# Remodelling a Minibinder Interface on a SnoaL-like Polyketide Cyclase

A tryptophan on a surface helix is the most distinctive feature of this site: a broad aromatic face set among glycines, serines and an alanine, with a proline-bearing loop nearby. It belongs to a bacterial SnoaL-like polyketide cyclase, the target of the 63-residue minibinder studied here. Structures and outcomes alike were computed, and no effect described below has been checked by experiment.

Target sequence: MSNANNAAFVTPWKDLWNGDLAMTDKIIAKDFVAHAAPLTGSGSDVIRGREALNGWVSGIRSVIPDLTFTVEVGPITDADHLVVRWRAQGTYRGGLPGTGPESVGRKVNFTGTDTLRVADGMLAEYWANADSLLFFQQLGIKQLQ

Starting binder: SLLRVTMQAIDDENYEMAVWFVIAYRPKNGATFDEFKKDLKKYAKDKYPLYERGVEILERMFN

The two are predicted to dock like this:
């Protein structure tokens, strides 16, 4: 019963990352915590709360406004967790520190895997693993500091 | 607000995430980092012990 219900989160989760920020109030717990390994390799990996998640989505979409996530594998569910492998594609429009005008118009096409924990009918915790090396290489970033 | 979550990210020492919040904030205001910093200082008002260090780190990333 609970595993079948948990698989249903994949579509609204994908819709949120595809730009439907109102979805956050519907599916994300107030005490939500995300863990995302830093792309730069330094600092904390913790992101807290609905507003921070929306800010993160908004930030990424501001530099790649046509960014589109699709599901490649899953959802895979077990107990109160679900896992989905995704692909993200879009066209970079600029704005990331470390990139110059030569990066504008470059295509991104990279993958990742999301692990999510459900509690009380809401997504409560998120472990993000994206192929950030590929993403940076696609944008022409030659050096990871 | 994006100012609040930026300070939350600084307090958690998640500077990469703070960068995403600065990026999300800047198109709304057309702002340089210095203009964002001015708004953030007004919001923070000595409430955040890591403010000075966090802003220093972010400034390095945007310069």

The tryptophan is target Trp56. In the starting model, binder helix 2 lay across it, with Trp20, Phe21 and Met17 all in contact. Binder Val19, Ile23 and Phe62 met target Pro97, while Arg4 on helix 1 formed a salt bridge with target Glu51. Each mutant below was built on the best design so far, called the parent, and replaced it only by coming out ahead.

## Val5 to Tyr, Asp12 to Lys, Ile23 to Thr, Phe62 to Trp

Four swaps were made together. In the parent, Val5 packed on target Glu51 and Ala52, Asp12 formed a salt bridge with target Arg48, Ile23 lay against Gly59, Leu96 and Pro97, and Phe62 covered Pro97.

The modelled interface deteriorated badly, and the parent was kept. Tyr5 gained a hydrogen bond to Glu51 and Trp62 stayed on Pro97, but Thr23 shifted to Gly59 and Val63, leaving the loop. Lys12 probably hurt, since it brought positive charge towards Arg48, although the swaps were not tested apart.

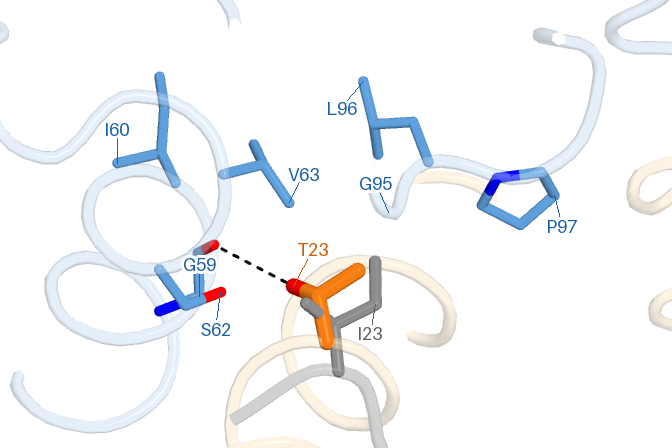
Close-up of the Ile23 to Thr swap, with the old side chain in gray, the new one in orange and target residues, including Gly59, Val63, Leu96 and Pro97, in blue. Dashes in these pictures mark polar contacts in a single prediction; only those that persist from model to model count as bonds in the text.

## Arg4 to His, Asn14 to Gln, Trp20 to Gln, Ala24 to Asp

Here Arg4 gave up its salt bridge with Glu51, and Asn14 its contact with target Ser44 and its side-chain hydrogen bond to the backbone of Val46. Trp20 had spanned Trp56, Gly59, Ile60, Val63 and Leu96; Ala24 had sat on Ser58.

This mutant came out far behind in the prediction, so the parent stood. The model found no placement it could trust, and no new contacts can be described. Replacing the large aromatic Trp20 with a smaller polar side chain is a likely contributor, but only one of four.

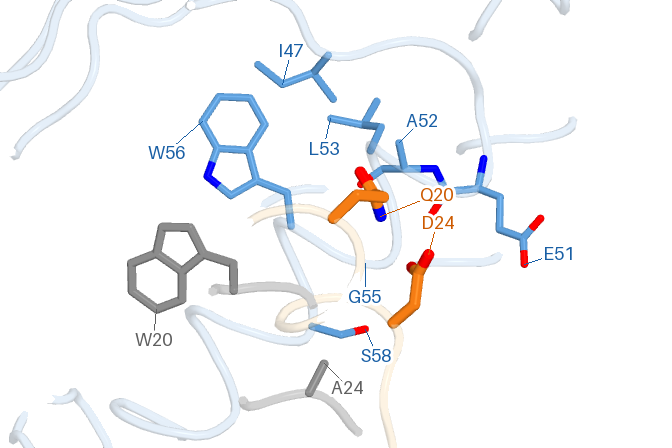
Close-up of the Trp20 to Gln and Ala24 to Asp swaps, laid onto the parent's pose, with target Trp56, Gly55 and Ser58 among the residues drawn.

## Asp11 to Glu, Glu13 to Gly, Phe21 to Tyr, Ile23 to Leu

Asp11 had no steady target contact. Glu13, in the loop between helices 1 and 2, shared a backbone-to-backbone hydrogen bond with Ser44. Phe21 packed on Ala52, Gly55 and Trp56, and Ile23 on Gly59, Leu96 and Pro97.

The mutant outperformed the parent in silico and became the new parent. Tyr21 kept all of Phe21's packing and added a side-chain hydrogen bond to the backbone of Ala52. Leu23 moved onto Val63, Gly95 and Leu96, with a backbone hydrogen bond to Ser62. Gly13 made only light contact, while neighbouring Asp12 exchanged its salt bridge for a backbone bond with Ser44. Tyr21's mix of aromatic ring and hydroxyl plausibly helped, though the credit cannot be divided.

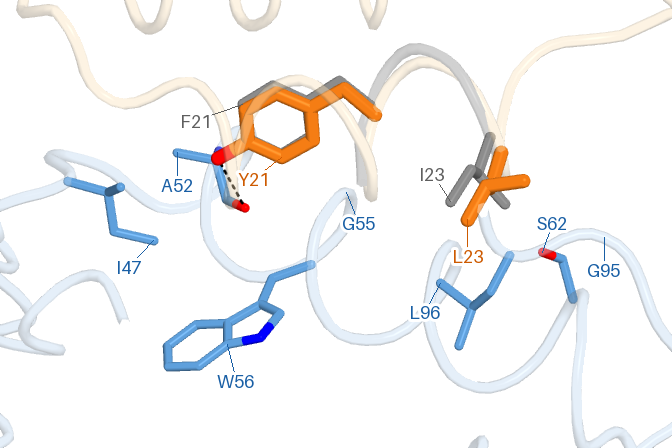
Close-up of the Ile23 to Leu and Phe21 to Tyr swaps, with target Ala52, Gly55, Trp56, Ser62 and Leu96 among the residues drawn.

## Val5 to Ile, Asn14 to Arg, Ala24 to Lys, Met61 to Ala

Val5 still packed on Glu51 and Ala52, and Ala24 on Ser58. Asn14 now made a side-chain hydrogen bond to the backbone of Ser44, and Met61 on helix 4 just grazed Pro97.

Predicted affinity was much lower, and the parent was retained. Ile5 and Lys24 kept their predecessors' contacts, Ala61 settled on Pro97, and Arg14 gained hydrogen bonds to the backbones of Ala36 and Ser44. Elsewhere, Glu16 lost its hydrogen bond to Leu39 and Tyr21 its packing on Trp56. Those losses may matter, but the contacts do not show which swap caused them.

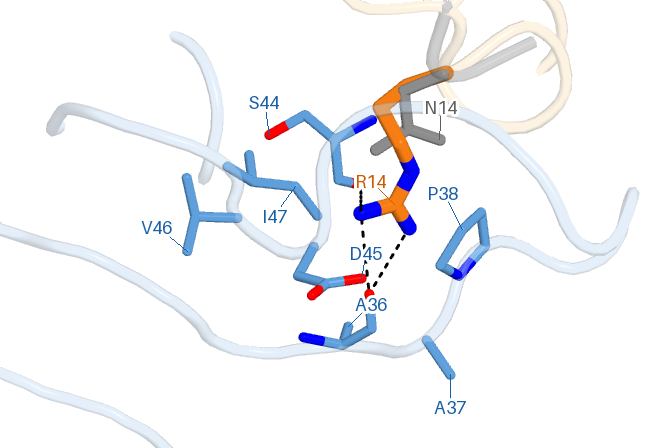
Close-up of the Asn14 to Arg swap, with target Ala36, Pro38, Ser44 and Ile47 among the residues drawn.

## Ser1 to Gln, Val19 to Glu, Ala24 to Ile, Met61 to Ile

Ser1 held Glu51 through a backbone hydrogen bond. Val19 packed on Pro97, Ala24 on Ser58, and Met61 touched Pro97 only lightly.

The combination underperformed heavily in silico, leaving the parent in place. Without a dependable pose, its contacts cannot be read. A charged Glu19 facing nonpolar Pro97 is a plausible mismatch, but any of the other three swaps could share the blame.

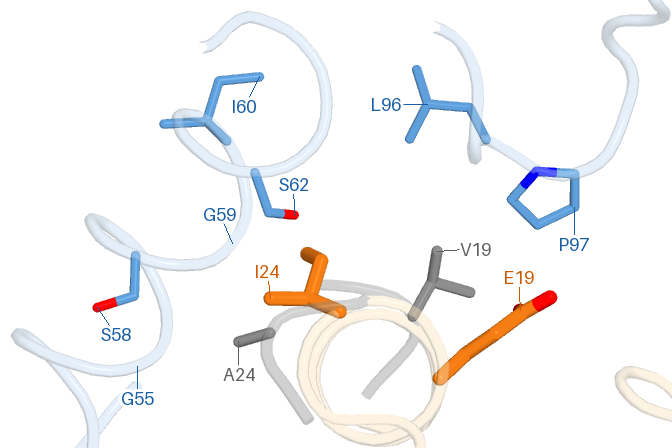
Close-up of the Ala24 to Ile and Val19 to Glu swaps, with target Ser58, Gly59, Leu96 and Pro97 among the residues drawn.

## Tyr21 to His, Leu23 to Gln

Two neighbours on the same helix were changed. Tyr21 contributed its hydrogen bond to the backbone of Ala52 and its packing on Ala52, Gly55 and Trp56; Leu23 packed on Val63, Gly95 and Leu96.

Predicted affinity decreased plainly, and the parent remained. His21 kept Ala52 and Gly55 but lost both the hydrogen bond and Trp56. Gln23 held on to Val63 and made a side-chain hydrogen bond to the backbone of Gly95. The smaller ring of His21 probably covered less of the site, although this pair alone could not separate the two effects.

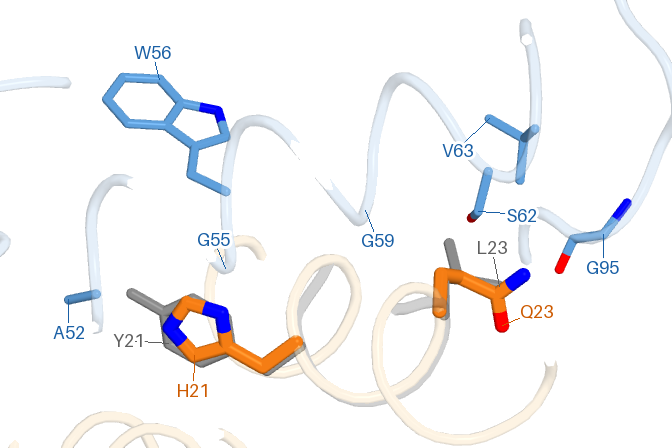
Close-up of the Leu23 to Gln and Tyr21 to His swaps, with target Ala52, Trp56, Val63 and Gly95 among the residues drawn.

## Val5 to Tyr, Glu16 to Asp, Tyr21 to Arg, Asn29 to Thr

Val5 covered Glu51 and Ala52. Glu16, early in helix 2, packed on Pro38 and hydrogen-bonded through its side chain to the backbone of Leu39. Tyr21 kept its place on Ala52, Gly55 and Trp56, and Asn29 had no steady target contact.

The mutant fell far behind in the prediction and was set aside. Its pose was too uncertain to interpret. Arg21 removed an aromatic ring from the Trp56 region, which may have contributed, but four simultaneous swaps leave the cause open.

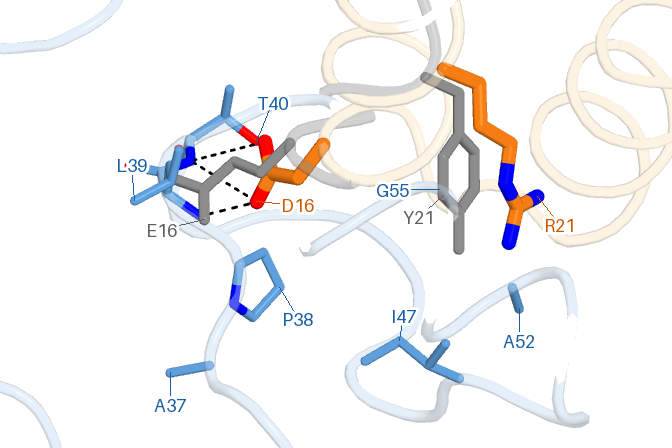
Close-up of the Glu16 to Asp and Tyr21 to Arg swaps, with target Pro38, Leu39, Ala52 and Gly55 among the residues drawn.

## Val5 to Ala, Val19 to Ile, Leu23 to Ala, Phe62 to Tyr

Val5 packed on Glu51 and Ala52, Val19 and Phe62 on Pro97, and Leu23 on Val63, Gly95 and Leu96.

The modelled interface deteriorated, and the parent was kept. Ile19 and Tyr62 still met Pro97, but Ala5 lost steady contact altogether and Ala23 reached only Gly59, apart from its backbone bond to Ser62. Shortening two nonpolar side chains probably cost buried surface.

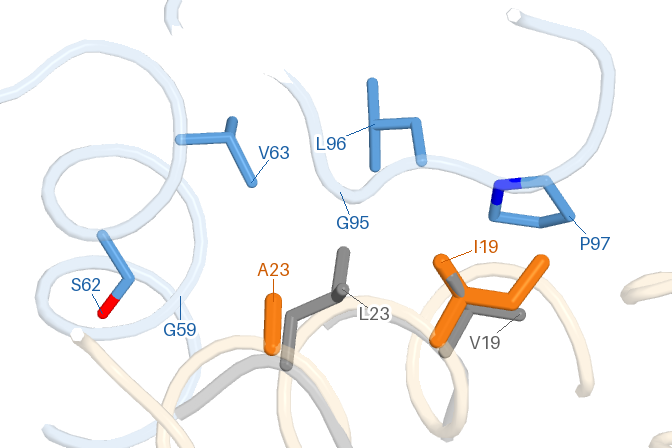
Close-up of the Leu23 to Ala and Val19 to Ile swaps, with target Gly59, Val63, Leu96 and Pro97 among the residues drawn.

## Leu23 to Gln

This single swap replaced the Leu23 side chain that packed on Val63, Gly95 and Leu96.

Predicted affinity was essentially unchanged, so the parent stayed. Gln23 packed on Gly59, Val63 and Gly95, and its side chain hydrogen-bonded to the backbone of Gly95. That polar contact may have offset the lost packing on Leu96. The result also makes His21 the likelier source of the earlier pair's deficit.

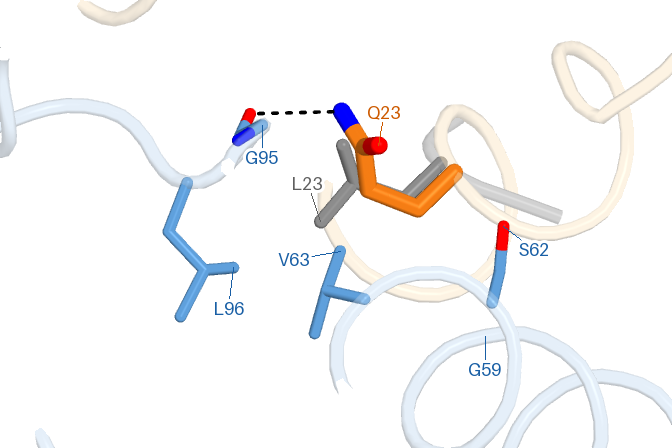
Close-up of the Leu23 to Gln swap, with target Gly59, Val63, Gly95 and Leu96 among the residues drawn.

## Phe62 to Tyr

Phe62, near the end of helix 4, packed on Pro97.

Neither design came out ahead in the prediction, and the parent was retained. Tyr62 made the same contact, which fits the close similarity of the two aromatic side chains.

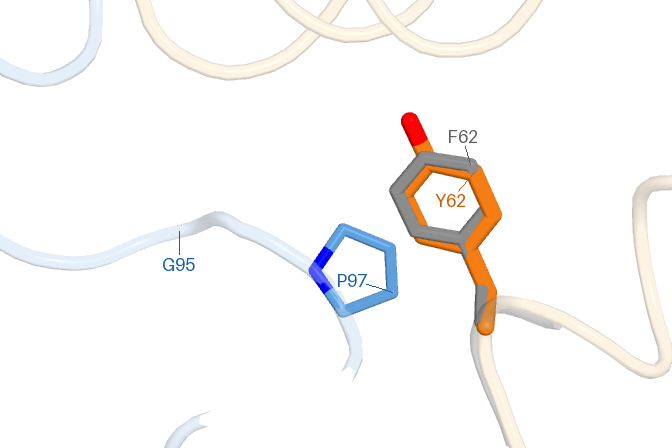
Close-up of the Phe62 to Tyr swap, with target Gly95 and Pro97 drawn.

## Asp12 to Asn, Glu16 to Trp, Met17 to Ile, Tyr21 to Val

Asp12 bonded to Ser44 backbone to backbone, Glu16 packed on Pro38 and hydrogen-bonded to the backbone of Leu39, Met17 lay on Ile47 and Trp56, and Tyr21 occupied its Ala52 to Trp56 patch.

Predicted affinity dropped sharply, and the parent survived. Asn12 and Ile17 preserved the old contacts, and Trp16 spread over Leu39, Leu96 and Phe136. Val21, however, touched only Gly55. The loss of Tyr21's ring and hydroxyl is a reasonable partial explanation, though Trp16 also gave up a hydrogen bond.

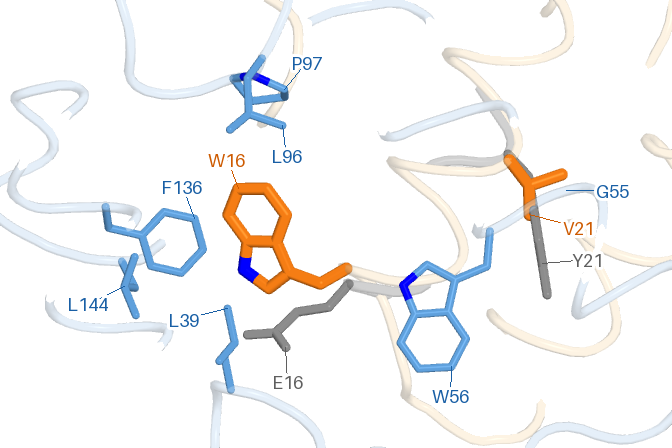
Close-up of the Glu16 to Trp and Tyr21 to Val swaps, with target Leu39, Gly55, Trp56, Leu96 and Phe136 among the residues drawn.

## Val19 to Phe

Val19, midway along helix 2, packed on Pro97; nothing else was altered.

This mutant came out far behind in the prediction, and the parent was kept. Phe19 touched both Leu96 and Pro97, yet Leu23 lost Val63 and Gly95, and Asp12 lost its backbone bond to Ser44. The added bulk probably disturbed the fit around it.

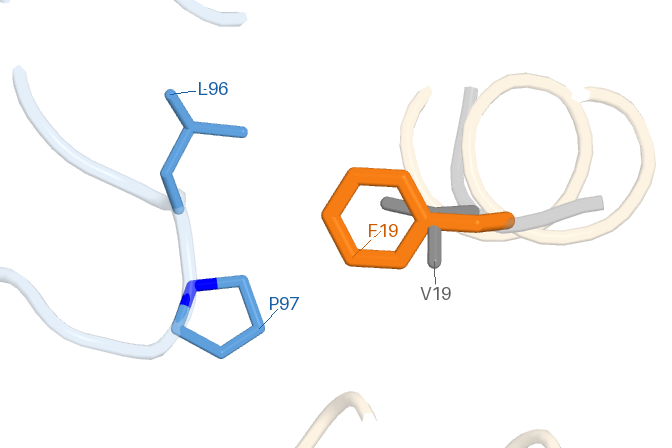
Close-up of the Val19 to Phe swap, with target Leu96 and Pro97 drawn.

## Met17 to Ile, Tyr21 to Leu

Met17 packed on Ile47 and Trp56, and Tyr21 on Ala52, Gly55 and Trp56 with its hydrogen bond to the Ala52 backbone.

The pair underperformed in silico, and the parent held. Ile17 kept its packing and added Asp45, including a backbone hydrogen bond. Leu21 retained only Gly55. Having no polar group, Leu could not replace Tyr21's hydrogen bond, a likely but unisolated cost.

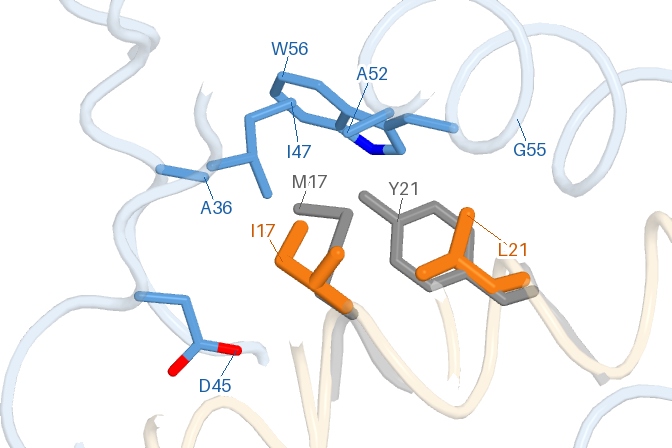
Close-up of the Tyr21 to Leu and Met17 to Ile swaps, with target Asp45, Ile47, Ala52 and Trp56 among the residues drawn.

## Glu16 to Gln, Met17 to Pro

Glu16 served Pro38 and the Leu39 backbone, while Met17 served Ile47 and Trp56.

The modelled interface worsened, and the parent was not replaced. Gln16 kept its predecessor's contacts and also packed on Leu39. Pro17 lost Trp56, and Tyr21 lost its hydrogen bond to Ala52. Proline fits poorly inside a helix, so Pro17 is the more probable culprit.

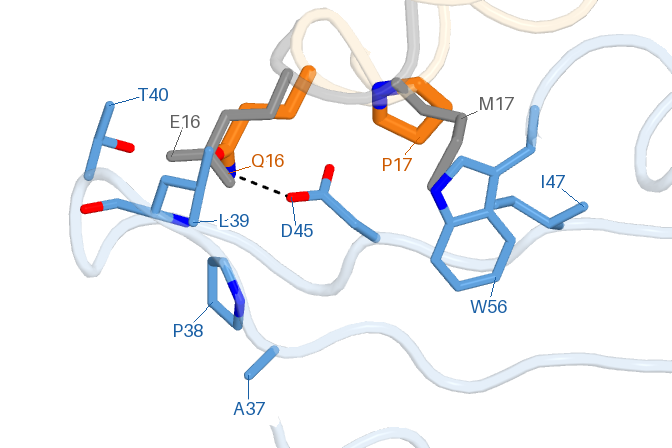
Close-up of the Glu16 to Gln and Met17 to Pro swaps, with target Pro38, Leu39, Ile47 and Trp56 among the residues drawn.

## Glu16 to Arg, Ala24 to Lys

Glu16 again supplied the contacts with Pro38 and Leu39, and Ala24 packed on Ser58.

Predicted affinity was far lower, and the parent stayed. Arg16 kept Pro38 but lost the hydrogen bond to Leu39; Lys24 still packed on Ser58. Reversing the charge at position 16 may have been unfavorable, but Lys24 was never tested alone.

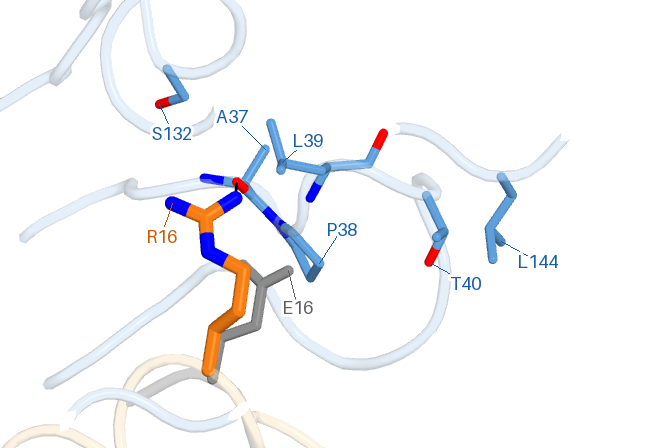
Close-up of the Glu16 to Arg swap, with target Ala37, Pro38, Leu39 and Thr40 among the residues drawn.

## Arg4 to Ser, Gly13 to Ala, Glu16 to Ile, Asn29 to Ala

Arg4 held its salt bridge with Glu51, Gly13 brushed Ser42 to Ser44, Glu16 bonded to the Leu39 backbone, and Asn29 had no steady contact.

The mutant lagged far behind in silico and was discarded. No reliable pose emerged. Neither Ser4 nor Ile16 carries the charge it replaced, which may explain part of the loss.

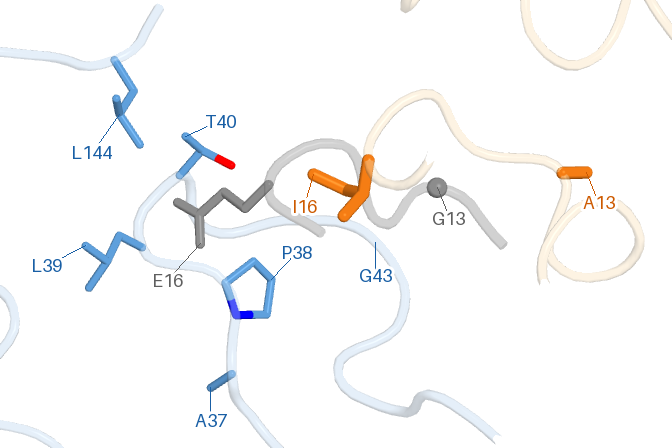
Close-up of the Glu16 to Ile and Gly13 to Ala swaps, laid onto the parent's pose, with target Pro38, Leu39 and Gly43 among the residues drawn.

## Asp34 to Ser

Asp34 sat on helix 3, without steady contact with the target.

The mutant came out ahead in the prediction and became the new parent. Ser34 made no steady contact either, so the interface does not explain the gain.

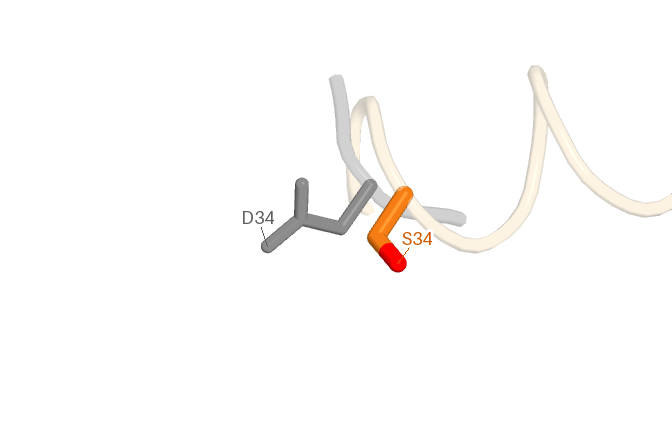
Close-up of the Asp34 to Ser swap, where no target residue is close enough to be drawn.

## Val22 to Ile, Pro27 to Lys

Val22 had no steady target contact, and Pro27, further along helix 2, only skimmed Ser62.

Predicted affinity increased, and this mutant became the parent. Ile22 still made no steady contact, whereas Lys27 packed on Ser62; Leu23 lost its backbone bond to that serine. Lys27's longer side chain may have helped, but the two swaps were not separated.

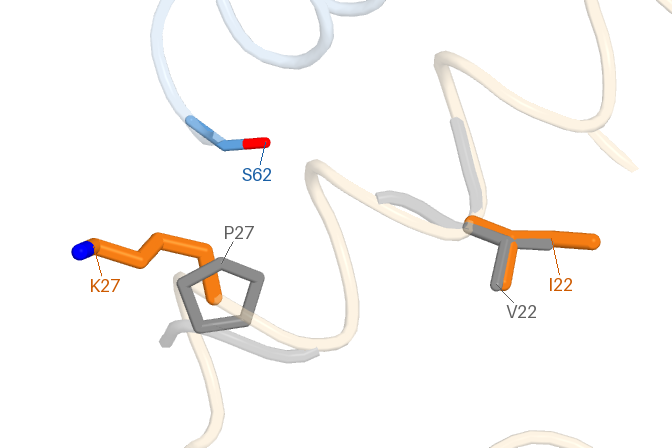
Close-up of the Pro27 to Lys and Val22 to Ile swaps, with target Ser62 drawn.

## Leu2 to Pro, Glu16 to Arg

Leu2 on helix 1 lightly touched Gly55. Glu16 now packed on Pro38 and Leu39 and hydrogen-bonded to the backbones of Leu39 and Thr40.

The mutant came out behind in the prediction, and the parent was kept. Pro2 lightly touched Glu51, while Arg16 hydrogen-bonded to the Ala37 backbone and packed on Leu39 alone. Losing Glu16's two hydrogen bonds probably mattered, with Pro2 a possible accomplice.

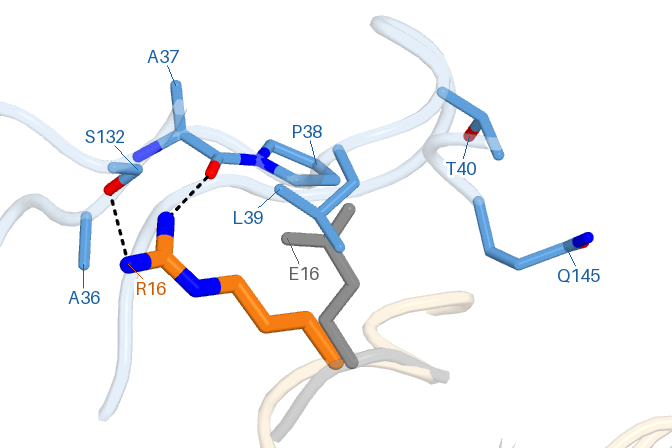
Close-up of the Glu16 to Arg swap, with target Ala37, Pro38, Leu39 and Thr40 among the residues drawn.

## The final design

The best design was the parent carrying Glu11, Gly13, Tyr21, Ile22, Leu23, Lys27 and Ser34. It was predicted to be far better than the starting binder, with a confidently modelled interface.

Final binder: SLLRVTMQAIEDGNYEMAVWYILAYRKKNGATFSEFKKDLKKYAKDKYPLYERGVEILERMFN

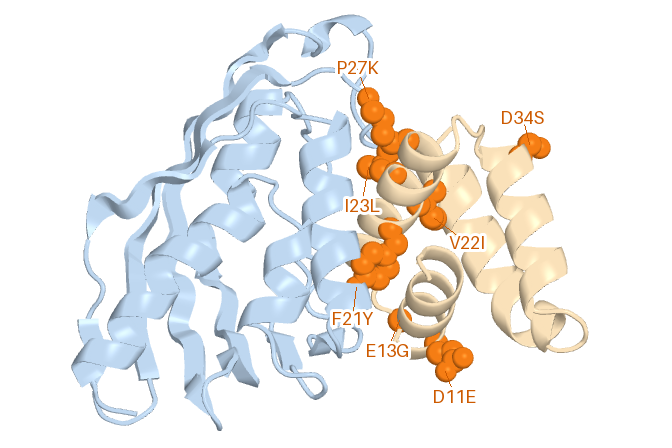
The whole final complex, with the target in pale blue, the binder in pale orange and the side chains that differ from the start as orange spheres.

## What this target wants from a binder

The predictions favor a helix that lays aromatic and nonpolar side chains across Trp56 and its small neighbours. Trp20 makes the broadest contact; its only replacement, Gln, failed in company. Tyr21 suits the Ala52 to Trp56 patch by combining a ring with a hydrogen bond, and His, Arg, Val and Leu all appeared in weaker mutants. Met17 is best kept, with proline there looking especially risky.

Against Pro97, position 19 favors compact Val: Phe alone was strongly unfavorable, while Ile and Glu were tried only in losing groups. Position 62 accepts Phe or Tyr. Position 23 favors Leu and tolerates Gln; Thr and Ala lost only alongside other swaps.

At the edges, the predictions favor Arg4 opposite Glu51, compact Val5 beside it, and Glu16 bonding to the backbone near Leu39. Every replacement at these positions lost, though always in combination. Small Ala24 suits Ser58, with Asp, Lys and Ile all untested alone. Lys27 near Ser62 looks favorable but shares its credit with Ile22. Ser34 is a reminder that a swap away from the interface can also improve the prediction, here for reasons the contacts do not reveal.